User: The target is a type II toxin-antitoxin system RelE/ParE family toxin from the Telluria group.

Target sequence: MVRWSLAAAKLLAQTLEHIDTQDPGTALIIMQRVQSALDLIVLHPALGTPTTRPGIRWFAIPKTGHLIEYRAGKTGITVTRWARQARRRKG

Starting nanobody, numbered sequentially: QVQLVESGGGLVQAGDSLRLSCAASGRGSLFSAMGWFRQAPGKERERVASINFLEGTTDYADSVKGRFTISRDNAKRTLYLQMNTLKPEDTAVYYCAAKSLTGEYYWGQGTQVTVSS

Reply: Every structure described here, and every gain, loss or lack of change in binding, is a computed estimate rather than a measurement.

User: What do L30R in the binder's CDR1 and L101A in CDR3 do together?

Reply: They are predicted to diminish binding. Neither this candidate nor the starting design has a reliable pose, so contacts cannot explain why. The starting design remains the template for further swaps.

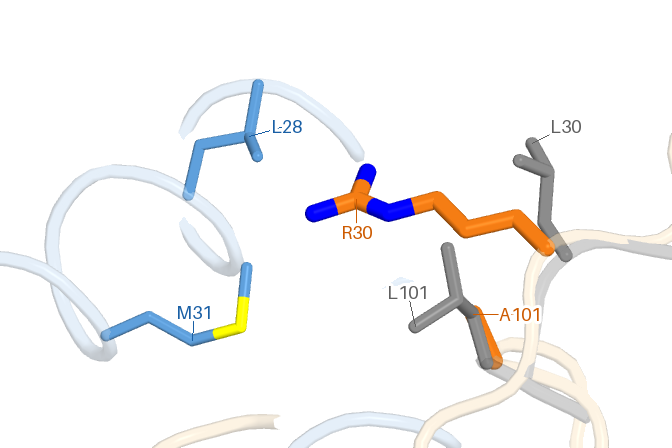
L30R and L101A near target L28 and M31, with the old binder overlaid on the new pose; old side chains are gray, new ones orange and target residues blue. Dashes in these pictures mark polar contacts in a single prediction; the text follows the consensus of the predictions, so the two can differ.

User: And L30F alone?

Reply: Predicted binding is essentially unchanged. Phenylalanine keeps the position hydrophobic, but the pose is still uncertain, and the template stays.

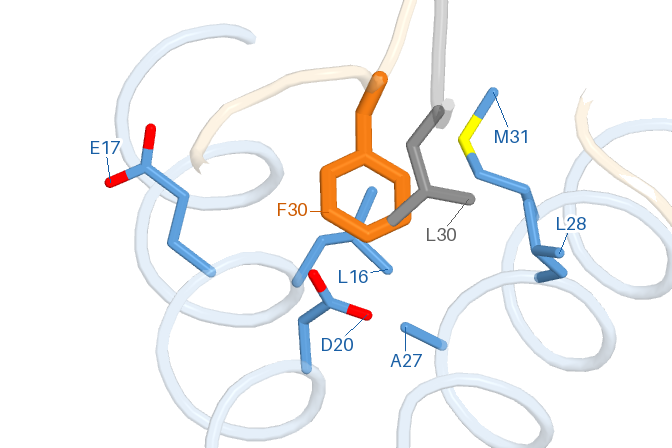
L30F with target L16, E17, D20, A27, L28 and M31.

User: What about T58I in CDR2, with L101G and T102R in CDR3?

Reply: This candidate is predicted to boost binding and becomes the template. A credible pose emerges, in which the backbone of G101 hydrogen bonds to target Q14 and E17, and R102 rests against Q14. I58 makes no lasting contact. CDR3 seems the likelier source of the gain, though no swap is isolated.

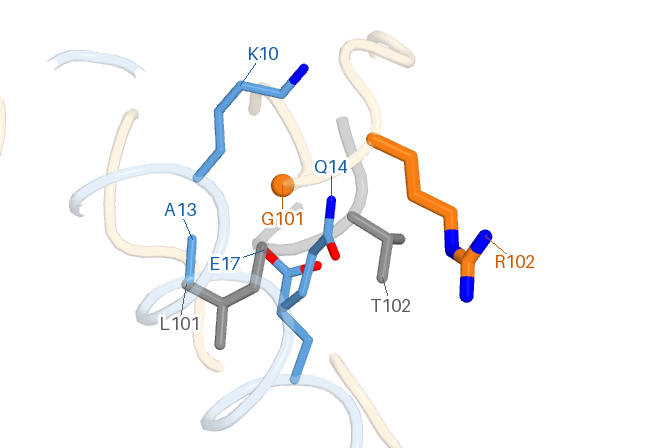
L101G and T102R with target K10, A13, Q14 and E17, the old binder overlaid on the new pose.

User: How do G26R and L30N fare in CDR1?

Reply: They are predicted to diminish binding sharply. In the template, G26 grazes target D20, while L30 lies against D20, A27 and M31 and hydrogen bonds to D20 through its backbone. The candidate has no dependable pose. Polar asparagine may suit that largely hydrophobic patch poorly, but G26R could also contribute.

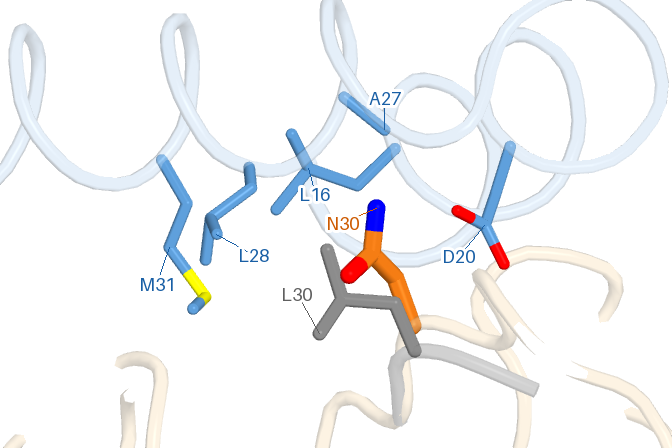
L30N overlaid on the earlier pose, with target L16, D20, A27, L28 and M31.

User: What does S32D do in the same loop?

Reply: It too is predicted to diminish binding greatly. S32 only brushes target A13, yet with aspartate the pose becomes unreliable. A charge may be costly beside this nonpolar surface.

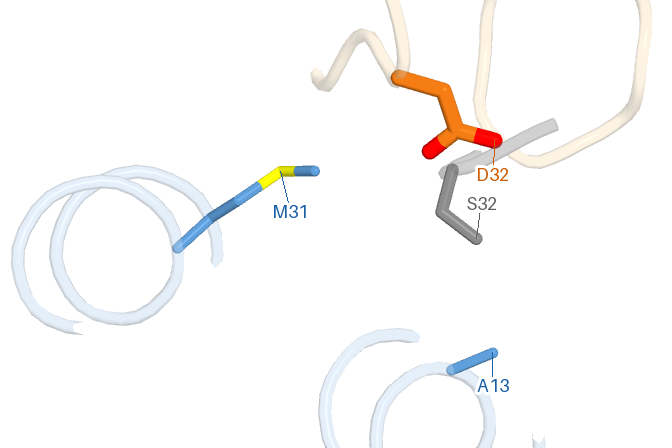
S32D with target A13 and M31.

User: And G56R in CDR2?

Reply: Arginine is predicted to boost binding, and this is the new template. G56 has no stable contact, whereas R56 forms a salt bridge with target D39. That charge pairing appears to outweigh a lost hydrogen bond from binder E55 to the backbone of target W4.

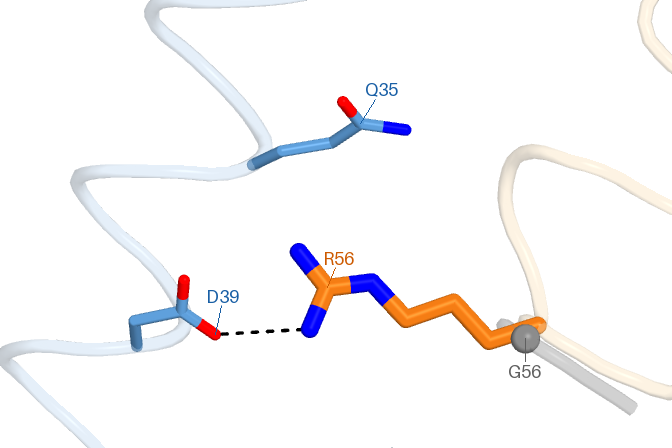
G56R with target Q35 and D39.

User: What happens with G26I and S29M in CDR1, plus L54V in CDR2?

Reply: Together they are predicted to diminish binding severely. Neither I26 nor M29 keeps a target contact, and the backbone hydrogen bonds from binder positions 29 and 30 to target D20 disappear, as does binder R27's hold on target T21. L54 sits against target L12, A13 and M31, while the shorter V54 meets W4, A9 and L12. New packing by binder R27 and F31 apparently cannot compensate, though no single swap can be blamed.

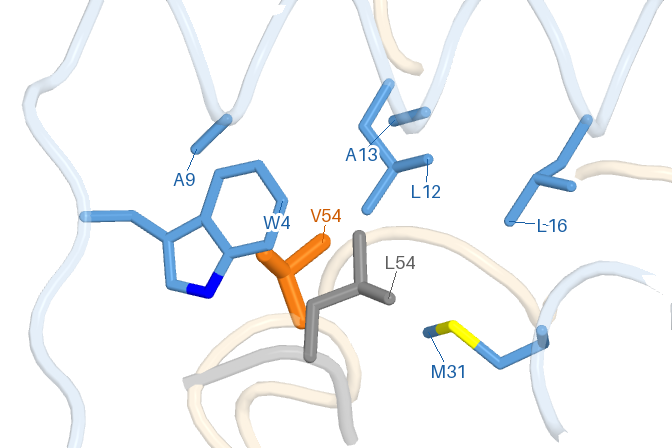
L54V with target W4, A9, L12, A13, L16 and M31.

User: What about E55R in CDR2?

Reply: The charge reversal is predicted to diminish binding steeply. E55 leans on target W4, but R55 leaves no trustworthy pose. Repulsion from nearby target R3 is one possible reason.

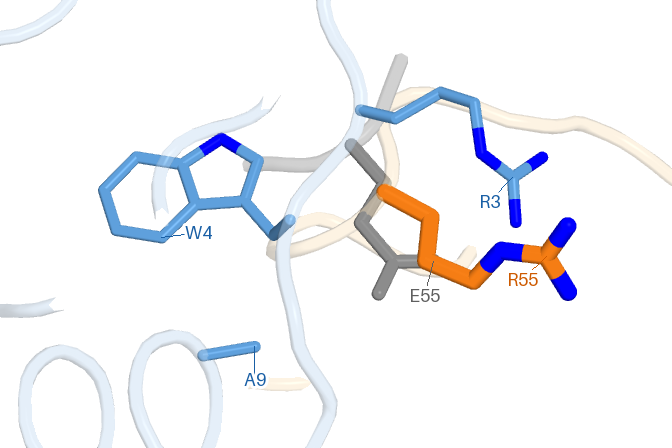
E55R overlaid on the earlier pose, with target R3, W4 and A9.

User: How does L30F do on this template, paired with S32T?

Reply: The pair is predicted to diminish binding. L30 contacts target D20, A27, L28 and M31, while F30 moves to A13, L16, E17 and M31 and gives up the backbone bond to D20. T32, like serine, just skims target A13. CDR2 gains some packing, but binder G101 and R102 lose target Q14. The larger ring may be reseating the loops, although threonine's share is unknown.

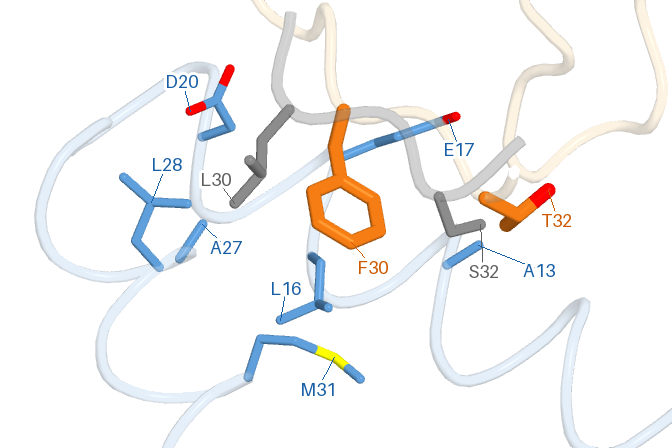
L30F and S32T with target A13, L16, E17, D20, A27, L28 and M31.

User: And S29K in CDR1?

Reply: Lysine is predicted to diminish binding markedly. It might seem a natural partner for target D20, but S29 bonds to D20 through its backbone, and K29 yields no reliable pose. A small residue may help the loop hold its shape.

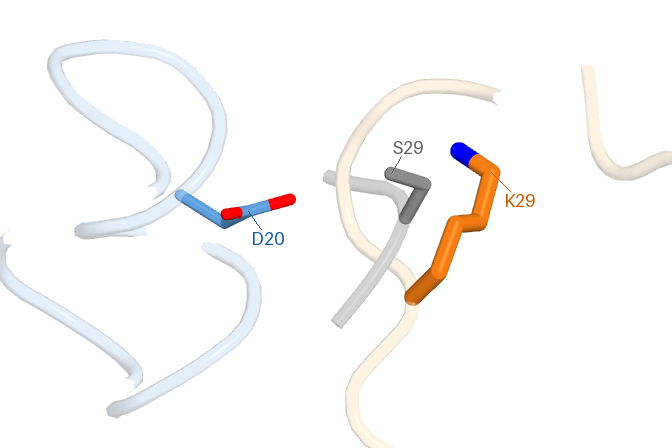
S29K with target D20.

User: What does S100G do in CDR3?

Reply: It is predicted to diminish binding. Both residues hardly reach target E17. Elsewhere, binder R102 loses target Q14, even as binder E55 gains a salt bridge to target R3. Glycine may loosen CDR3, but the contacts give no clear answer.

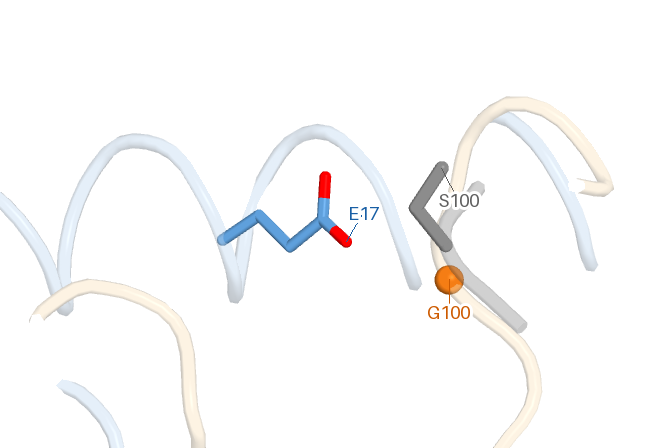
S100G with target E17.

User: What about R56V?

Reply: Valine is predicted to diminish binding. The salt bridge to target D39 goes, and V56 finds no steady partner, although binder F53 picks up target M31. As with glycine, a short, uncharged residue seems unable to use this site, so R56 stays.

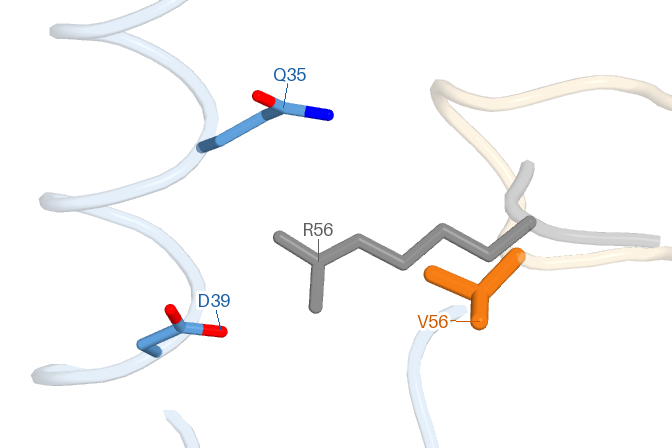
R56V with target Q35 and D39.

User: How do S29Y, L30N and G101D fare together?

Reply: This candidate is predicted to diminish binding heavily. The three original residues supply backbone hydrogen bonds to target Q14, E17 and D20, and L30 adds hydrophobic packing. With the swaps, no convincing pose remains. Aspartate might be repelled by E17, but either CDR1 change could matter as much.

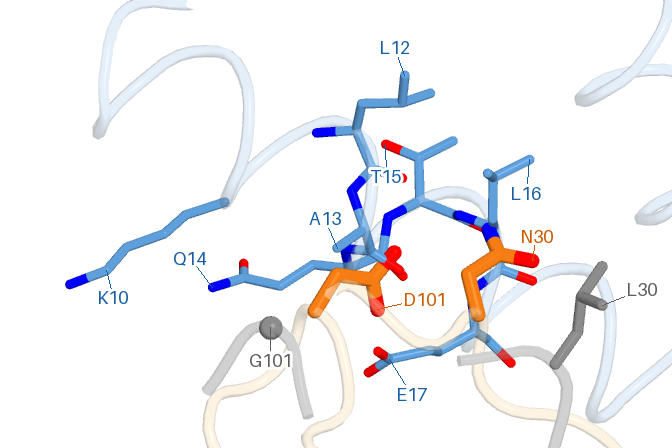
L30N and G101D overlaid on the earlier pose, with target K10 and L12 through E17.

User: And R27E in CDR1?

Reply: Glutamate is predicted to diminish binding by a wide margin. R27 lies against target T21 and hydrogen bonds to the backbone of T21 and Q22, while E27 gives no settled pose. Its side chain cannot donate those bonds, and it may be repelled by target D20 and D23.

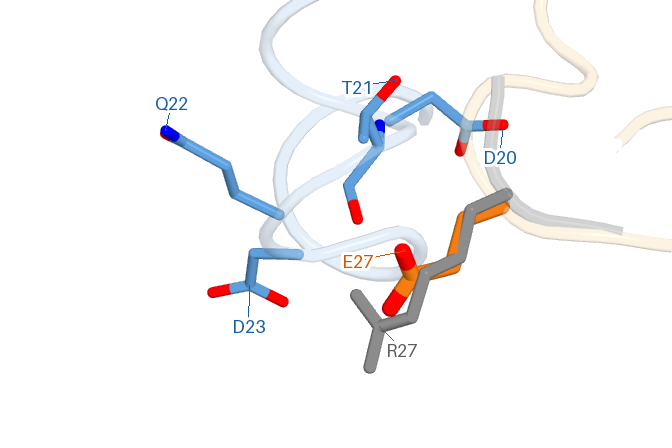
R27E overlaid on the earlier pose, with target D20, T21, Q22 and D23.

User: What do G101L and Y105L do in CDR3?

Reply: They are predicted to boost binding greatly, giving a new template. Position 101 returns to its starting leucine, trading backbone bonds with target Q14 and E17 for packing on A13 and L16. Position 105 has no lasting contact before or after. The pose shifts: binder L30 gains target L16, and binder F53 and L54 gain target Q35 and W4 respectively, while CDR1 loses hydrogen bonds to target D20 and T21. Better hydrophobic burial plausibly explains the gain, but Y105L may help indirectly, and L101 gave no reliable pose in the starting design.

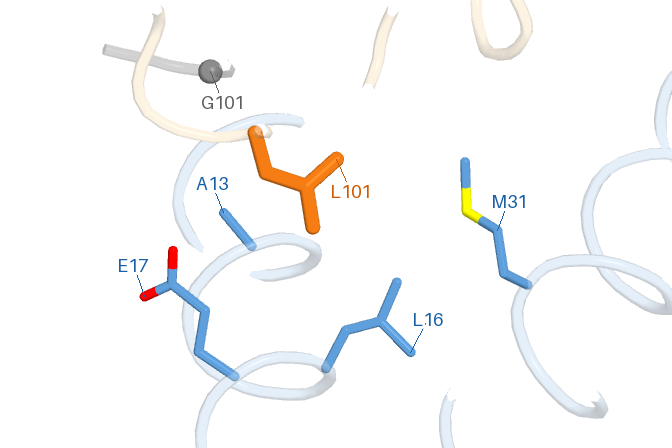
G101L with target A13, L16, E17 and M31, the old binder overlaid on the new pose.

User: What about L54Y in CDR2?

Reply: Tyrosine is predicted to diminish binding drastically. It keeps leucine's backbone bond to target W4 and its packing on W4, L12 and M31, and even adds V34. The contacts do not explain the drop; perhaps the ring is too bulky or its hydroxyl is awkward to bury.

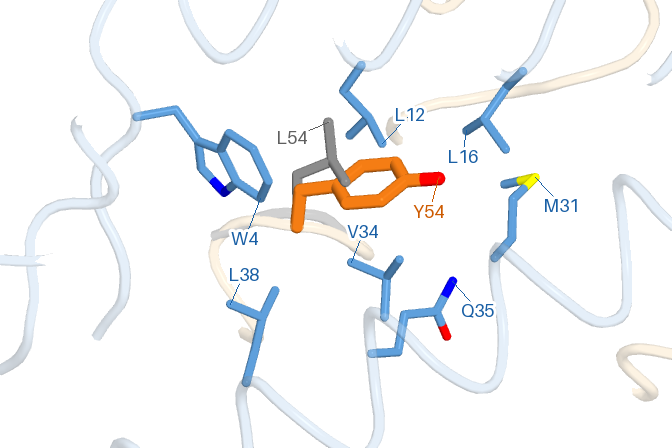
L54Y with target W4, L12, L16, M31, V34, Q35 and L38.

User: Which design comes out best?

Reply: The candidate from G101L and Y105L, which is predicted to bind far better than the start and has a confidently modelled interface. Its net swaps are G56R, T58I, T102R and Y105L.

Final sequence: QVQLVESGGGLVQAGDSLRLSCAASGRGSLFSAMGWFRQAPGKERERVASINFLERTIDYADSVKGRFTISRDNAKRTLYLQMNTLKPEDTAVYYCAAKSLRGELYWGQGTQVTVSS

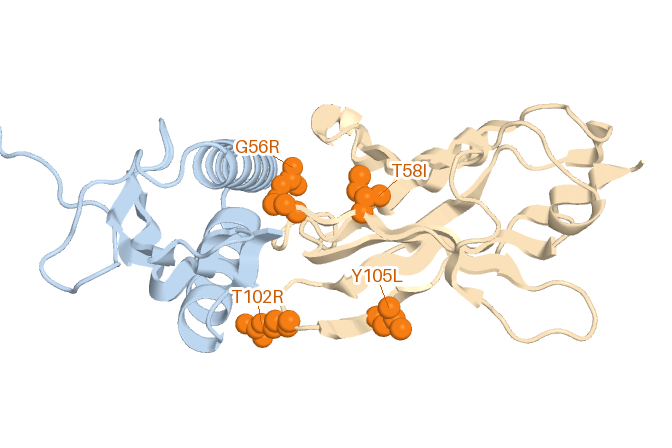
The final complex, with the target pale blue, the binder pale orange and side chains that differ from the start as orange spheres.

User: What does this target want from a binder?

Reply: The predictions favor three leucines against its hydrophobic surface. Binder L30 covers target L16, A27 and L28 beside D20, L101 covers A13 and L16, and L54 meets W4, L12 and M31 while its backbone bonds to W4.

They also favor arginines facing acidic residues. Binder R56 pairs with target D39 and lies along V2, Q35 and L38, and binder R102 pairs with target E17. In support, binder E55 makes a backbone-to-backbone bond with target V2, binder F53 rests on Q35, and framework residues N74 and R77 touch target Q32 and L28 respectively.

The predictions argue against tyrosine at binder position 54, short uncharged residues at 56, and a charge reversal at 55. On earlier templates, they also disfavor glutamate at 27, lysine at 29, aspartate at 32 and glycine at 100. Polar residues at 30 look unpromising too, though they appear only alongside other swaps.